Changes to an antibody Fv against a bacterial cupin domain-containing protein

The starting design was an antibody Fv modelled on a bacterial cupin domain-containing protein. All structures and outcomes here were computed, not measured in experiments.

Target: MGSRFVMKDEVETTSFDWGTAGMRGAPTSTGCESYVVMDVELAPGFAHAFHKHPEQDEMIIVKQGRIVQWLDDDKAELGPGDSVHIDRDVVHGSYNDFDEPAHLQVVLAPAHGEGGYTAVDVSAEDPWASKR

Starting design: VH: EVQLVESGGGLVQPGRSLRLSCTASGFTFSDYFMDWVRQAPGKGLEWVAEIKSESYNYHTEYAESVKGRFTISRDDSKSIVYLQMNSLRTEDTALYYCTREISGDGLYRTARGLDVWGKGTTVTVSS VL: DIQMTQSPSSVSASVGDRVTITCRASQSVYGLLNWYQQKPGKAPKLLIYKASTLQSGVPSRFSGSGSGTDFTLTISSLQPEDFASYFCQQTDEYPWTFGGGTKVEME

Modelled complex:
């Protein structure tokens, strides 16, 4: 691994119950441990429910479509060109409450855990269970 | 076919208790959040309570008008939703509908529409 | 609580008419708005969820639009079976709240 071009056709995608993610840059693809870059698609009516990354800061950038983005107990609608910065261990969730796919680019720093990504689901815990 | 059948309605005096039951069939009950909605005679619709699935620790939410008096619960092994109504008041008089939320745990988490309704059971609170 | 103001409270219309019903939320509910139809003596029936998504089996003459605070249900060509009451509902914040309803009746 090391310095290299990453062509879009080389990005392998993984399916989750909330959508898909493609690892554009990660320990398992480029060998980089300073950050992870993911290409994420949220299908209409799907979400990555309330969770946190205890050891990783995050930036989410909306490339296409819209989401309702929660940041702790706050929320906003994000559209193309909008973004959110999320400090480590801060609870957040991304909800595609709309009729079109949302395409997101996600950066986590540093890489942490298996594959460079670690998430703790809190969607069943108060106060977040009372929000969605 | 997907069905919800309510029972347990009746005439009760103010201050008394009543328990409604809702039997579900034709779908994987444990995957869905369930709600109660009521409609007073000649009036609009009022959401009463929601209970989430086991994956959400059966979390519950209530309308302010019933909080502390009503308790929603479910028995997934029997596919039944309950509404325990204590300290009933005349303003609780309504047709009570059992409802299913459109999004089950494994399908559409963001949509919260009520896509299946029972026929309702009537509760009359009168002296 | 989020207040849902529905208008008009009633409308008299004929078969073939275009009917428009509006719903206004007291704060943004984003796209989290549903529409229901209720015929006399029957349970409500979901027509539209997420502001504009038609529920399976609902005729295409029904459409929904809007986001934020202002939403519209449109029946493009009223049919005899469409005489009913219509309710909007927000599901952005607990408690879920319904509009007061719009009765669509034969002129």
């Amino acid at each position: 691994m090391g310095s290299r071009f990453v062509m879009k056709d080389e990005v392998e995608t993984t399916s989750f119950d909330w959508g898909t993610a493609g690892m554009r840059g990660a320990p398992t693809s480029t060998g980089c441990e300073s950050y992870v870059v993911m290409d994420v698609e949220l299908a209409p009516g799907f979400a990555h429910a309330f969770h946190k990354h205890p050891e990783q800061d995050e930036m989410i950038i909306v490339k296409q479509g819209r989401i309702v983005q929660w940041l702790d107990d706050d929320k906003a609608e994000l559209g193309p060109g909008d973004s959110v910065h999320i400090d480590r261990d801060v609870v957040h969730g991304s909800y595609n409450d709309f009729d079109e796919p949302a395409h997101l680019q996600v950066v986590l720093a540093p890489a942490h855990g298996e594959g460079g990504y670690t998430a703790v689901d809190v969607s069943a815990e108060d106060p977040w269970a009372s929000k969605r | 076919e997907v069905q919800l059948v309510e029972s347990g309605g009746g005439l009760v005096q103010p201050g008394r208790s009543l328990r409604l039951s809702c039997t579900a069939s034709g779908f994987t009950f444990s995957d869905y959040f369930m709600d109660w909605v009521r409609q007073a005679p000649g009036k609009g619709l009022e959401w009463v309570a929601e209970i989430k699935s086991e994956s959400y620790n059966y979390h519950t939410e209530y309308a302010e008008s019933v909080k502390g008096r009503f308790t929603i619960s479910r028995d997934d092994s029997k596919s039944i939703v309950y509404l325990q109504m204590n300290s009933l008041r005349t303003e609780d008089t309504a047709l009570y509908y059992c409802t299913r939320e459109i999004s089950g745990d494994g399908l559409y988490r963001t949509a919260r529409g009520l896509d299946v309704w029972g026929k309702g059971t009537t509760v009359t609170v009168s002296s | 609580d989020i207040q849902m103001t529905q208008s008009p409270s009633s409308v008299s219309a004929s078969v073939g008419d275009r009917v428009t019903i509006t719903c206004r939320a007291s704060q943004s509910v984003y796209g989290l708005l549903n529409w229901y139809q209720q015929k006399p003596g029957k349970a409500p029936k979901l027509l539209i969820y997420k502001a504009s998504t038609l529920q399976s089996g609902v005729p295409s003459r029904f459409s929904g639009s809007g986001s934020g605070t202002d939403f519209t249900l449109t029946i493009s060509s009223l049919q005899p079976e469409d005489f009913a009451s219509y309710f909007c509902q927000q599901t952005d914040e607990y408690p879920w709240t319904f509009g007061g309803g719009t009765k669509v009746e034969m002129e």

With each chain numbered sequentially, heavy K52, Y56, N57, H59 and E61 lay along the target's C-terminal stretch, S123 to R132. Heavy T110 in CDR-H3 paired its backbone with target G45. Light Y30 and L32 rested against target F98 and D97, respectively, and light D92 and E93 formed salt bridges with target K75. Each round was compared with the baseline, the best design up to that point.

1. Heavy Y56→R/S103→I/T110→V/A111→E was predicted to bind better and became the baseline. Heavy Y56 had leaned on target S123 and A124, whereas arginine hydrogen-bonded to the S123 backbone. Heavy V110 kept the backbone pairing with target G45, gave up threonine's side-chain hydrogen bond, and sat against F46, A47 and Y95, a plausible home for a nonpolar group. Heavy E111 newly reached target G45, and I103 made no steady contact. No single change could be credited.

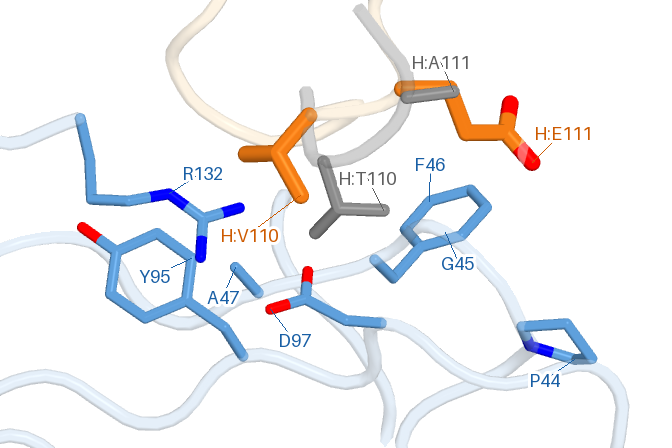
Heavy T110→V/A111→E near target G45, F46, A47 and Y95, with old side chains gray, new ones orange and target residues blue. Here and below, any dashes link polar atoms that lie close in one sampled model; the text follows the consensus of the predictions, so the two can differ.

2. With heavy R56→W/light L32→Y, predicted binding was far weaker. Heavy R56 had bonded to target S123, and light L32 had touched target D97. The variant could not be placed reliably, so crowding by the larger rings was only a guess.

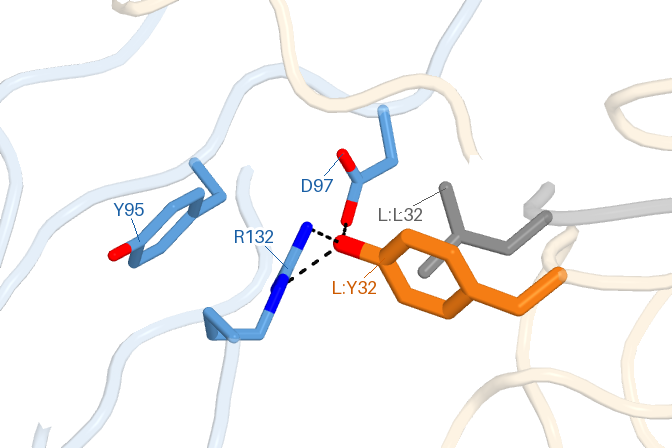
Light L32→Y beside target Y95, D97 and R132.

3. Heavy R109→Y/E111→S with light Y30→L/Y94→R came out far behind in the prediction. The old heavy residues had touched target F46 and G45, light Y30 had covered target V68, K75, E77 and F98, and light Y94 had met S130. No dependable complex emerged to show which change mattered.

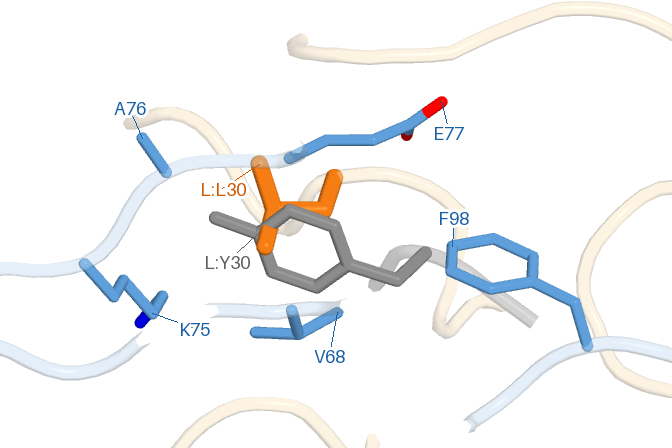
Light Y30→L among target V68, K75, E77 and F98.

4. Heavy R56→I was a much poorer predicted binder. Isoleucine, whose side chain cannot donate a hydrogen bond, lost arginine's link to the target S123 backbone and only grazed the surface. Heavy V110 also lost its pairing with target G45 and its contact with A47. This lone change suggested that arginine's reach and polar tip helped seat the heavy chain.

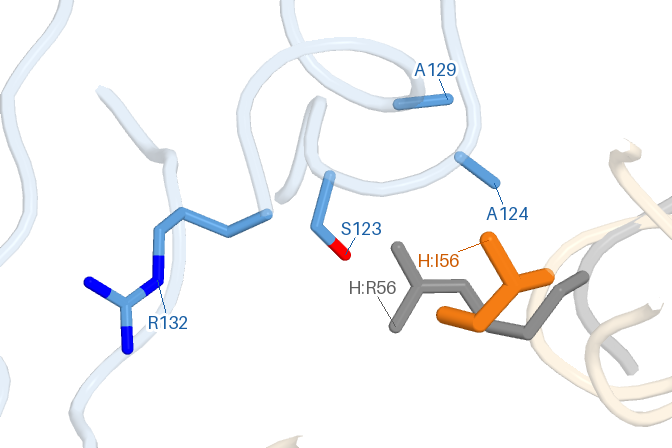
Heavy R56→I near target S123, A124 and A129.

5. Light S52→D was predicted to bind far worse. Serine had hydrogen-bonded to target D99, while aspartate put a negative charge beside that carboxylate, making repulsion the likely cause. Contacts shifted elsewhere too, with light K50 leaving target D97.

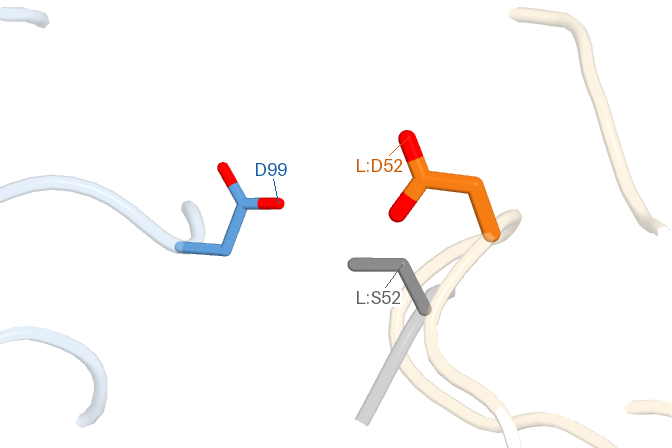
Light S52→D next to target D99.

6. Heavy R56→K/light G31→K gave much weaker predicted binding. Where glycine had hardly touched, light K31 lay against target F98 and formed a salt bridge with D99. Heavy K56, however, lost the bond to target S123, and heavy K52 lost its bond to R132. Positive charge alone may not have sufficed at heavy 56, though the two changes were not separated.

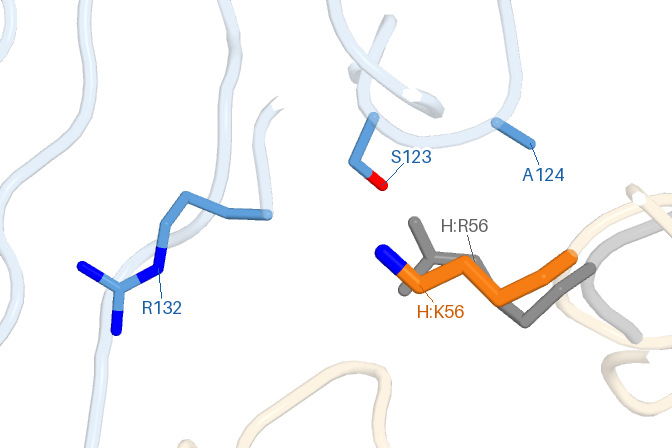
Heavy R56→K near target S123, A124 and R132.

7. Heavy H59→R/V110→K fell far behind in the prediction. Histidine had hydrogen-bonded to target D126 and S130, and valine had occupied the patch of F46, A47 and Y95. A charged lysine might have suited that largely nonpolar patch poorly, but the modelled complex was too uncertain to tell.

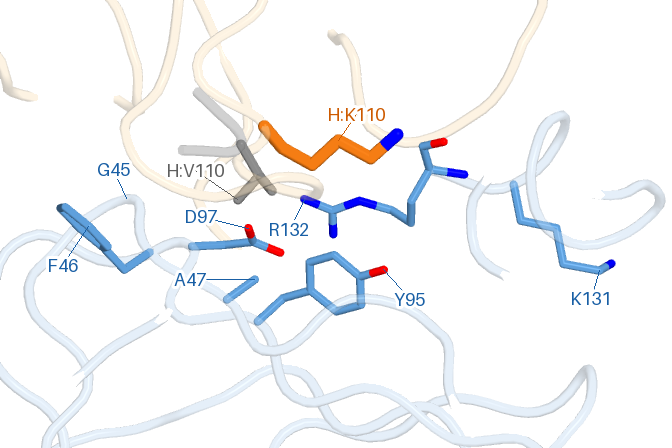
Heavy V110→K, laid onto the baseline's pose, near target F46, A47 and Y95.

8. Heavy L107→W/Y108→W made a far poorer predicted binder. Heavy W107 pressed against target H48, A49 and D121, in a region leucine had only skimmed. Heavy W108 kept tyrosine's contact with target W18 and backbone bond with A47, and added F46. These contacts did not explain the drop.

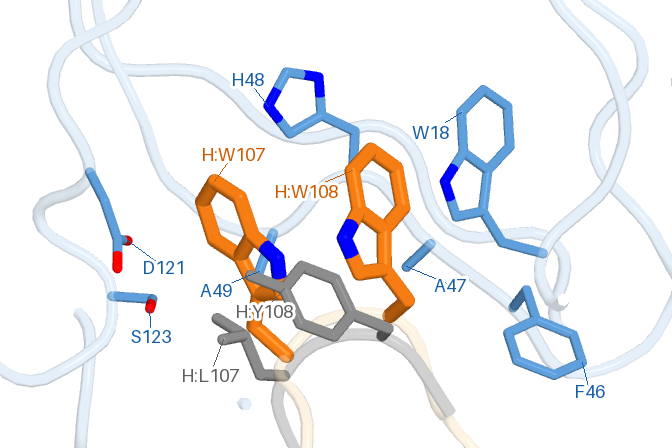
Heavy L107→W/Y108→W with target W18, F46, H48, A49 and D121.

9. For heavy R56→H/N57→D/Y108→L/R112→F, predicted binding was much weaker. Heavy R56 had engaged target S123, and heavy Y108 target W18 and A47, while the other two positions had been marginal. The variant had no trustworthy placement. Losing R56 was a plausible contributor, given round 4.

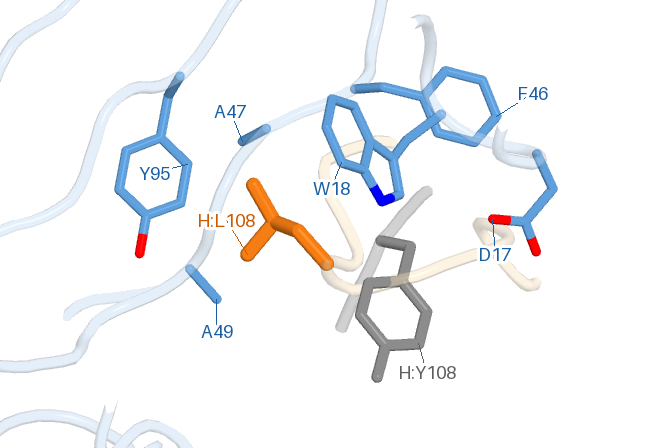
Heavy Y108→L near target W18, F46 and A47.

10. Light G31→M came out ahead in the prediction and was carried forward. Glycine had merely brushed target D97 and F98, but methionine lay across F98 and D99. Light K50 gained a hydrogen bond to the target F98 backbone and left G45. The flexible, nonpolar side chain probably filled unused space beside the aromatic ring.

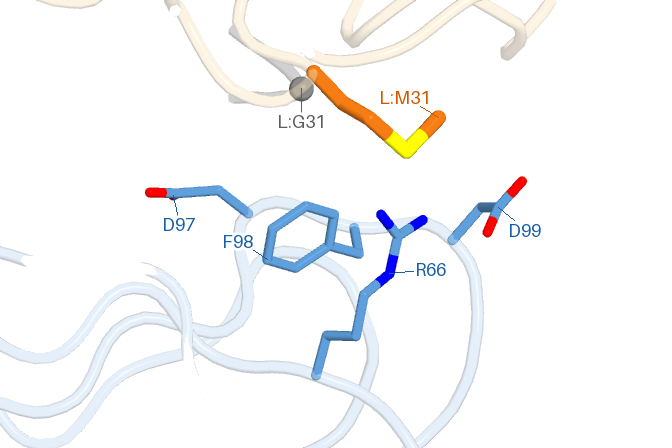
Light G31→M beside target D97, F98 and D99.

11. Heavy Y108→F/V110→W left predicted binding about the same, so the baseline stood. Heavy F108 touched target F46 but gave up W18 and the backbone bond with A47. Heavy W110 kept valine's pairing with target G45 and contacts with A47 and Y95, and extended to A49 and R132. Gains and losses may have cancelled.

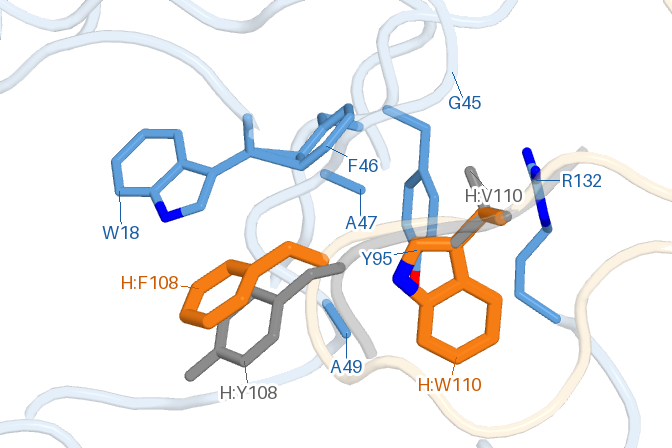
Heavy Y108→F/V110→W among target W18, F46, A47, Y95 and R132.

12. Heavy H59→N/L107→D came out roughly level in the prediction and was not kept. Asparagine retained target A129 but lost histidine's hydrogen bonds to D126 and S130. Heavy D107, replacing a loosely touching leucine, paired its backbone with target A49 but brought its charge near target D121, which may have offset that gain.

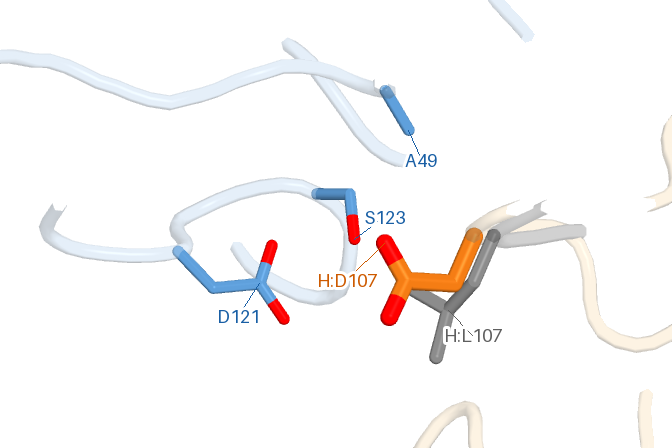
Heavy L107→D near target A49, D121 and S123.

13. Heavy K52→R/D115→E was a better predicted binder and became the baseline. Arginine bonded to the backbone of target A129 and R132, as lysine had, and neither acid at heavy 115 made steady contact. Heavy N57 regained a bond to the target A124 backbone, while heavy H59 lost its bond to D126. Arginine's broader head may have suited the backbone carbonyls, but the contacts did not settle which change helped.

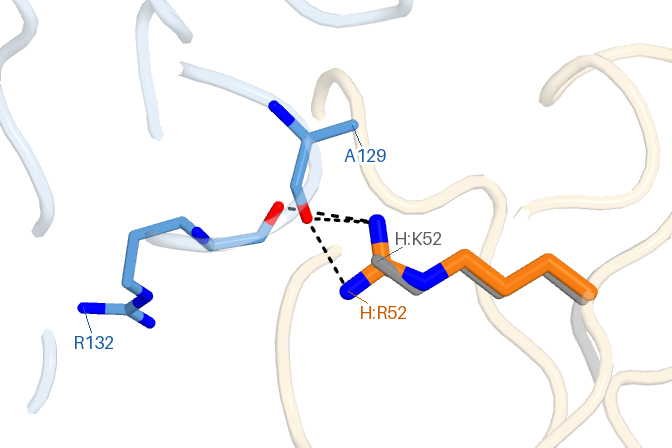
Heavy K52→R beside target A129 and R132.

14. Heavy R52→D/N57→W was predicted to bind about as well, and the baseline was retained. Aspartate lost the bonds to target A129 and R132, and tryptophan exchanged asparagine's bond to A124 for packing against S123 and A124. Heavy R56 dropped its bond to target S123 and took over the A129 and R132 backbone, which may have compensated.

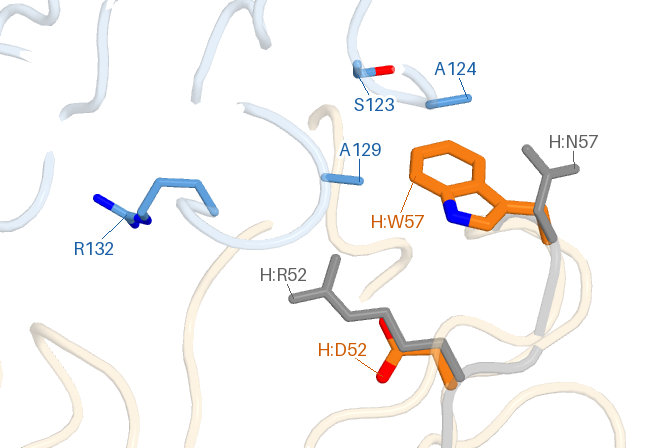
Heavy R52→D/N57→W near target S123, A124, A129 and R132.

The best design came from round 13 and was predicted to bind far better than the start, with a confidently modelled interface. It carried heavy K52→R/Y56→R/S103→I/T110→V/A111→E/D115→E and light G31→M.

Final design: VH: EVQLVESGGGLVQPGRSLRLSCTASGFTFSDYFMDWVRQAPGKGLEWVAEIRSESRNYHTEYAESVKGRFTISRDDSKSIVYLQMNSLRTEDTALYYCTREIIGDGLYRVERGLEVWGKGTTVTVSS VL: DIQMTQSPSSVSASVGDRVTITCRASQSVYMLLNWYQQKPGKAPKLLIYKASTLQSGVPSRFSGSGSGTDFTLTISSLQPEDFASYFCQQTDEYPWTFGGGTKVEME

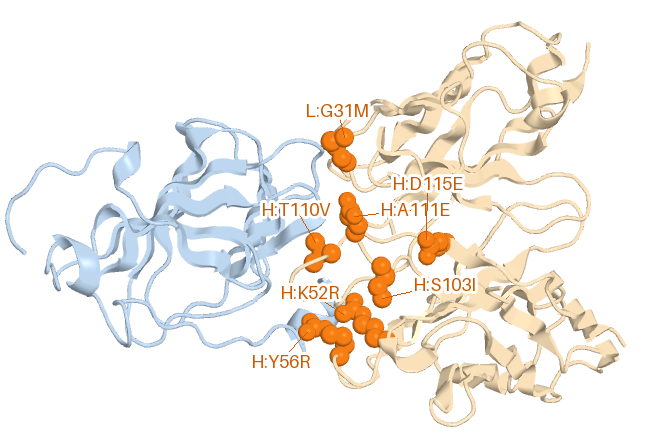
The final complex, with the target pale blue, the binder pale orange and side chains that differ from the start as orange spheres.

Along the target's C-terminal stretch, the predictions favored long hydrogen-bond donors, most clearly arginine at heavy 56 and less certainly at heavy 52. In the favored CDR-H3, heavy L107, Y108 and V110 paired their backbones with target A49, A47 and G45, with an uncharged side chain at heavy 110 against target Y95. On the light chain, they favored methionine at 31 against target F98 and a neutral donor at 52 for target D99. Light Y30 and the acidic light D92 and E93 kept their contacts around target K75, though none was tested alone. The predictions argued against replacing heavy R56, putting an acid at light 52, or placing tryptophans at heavy 107 and 108 together.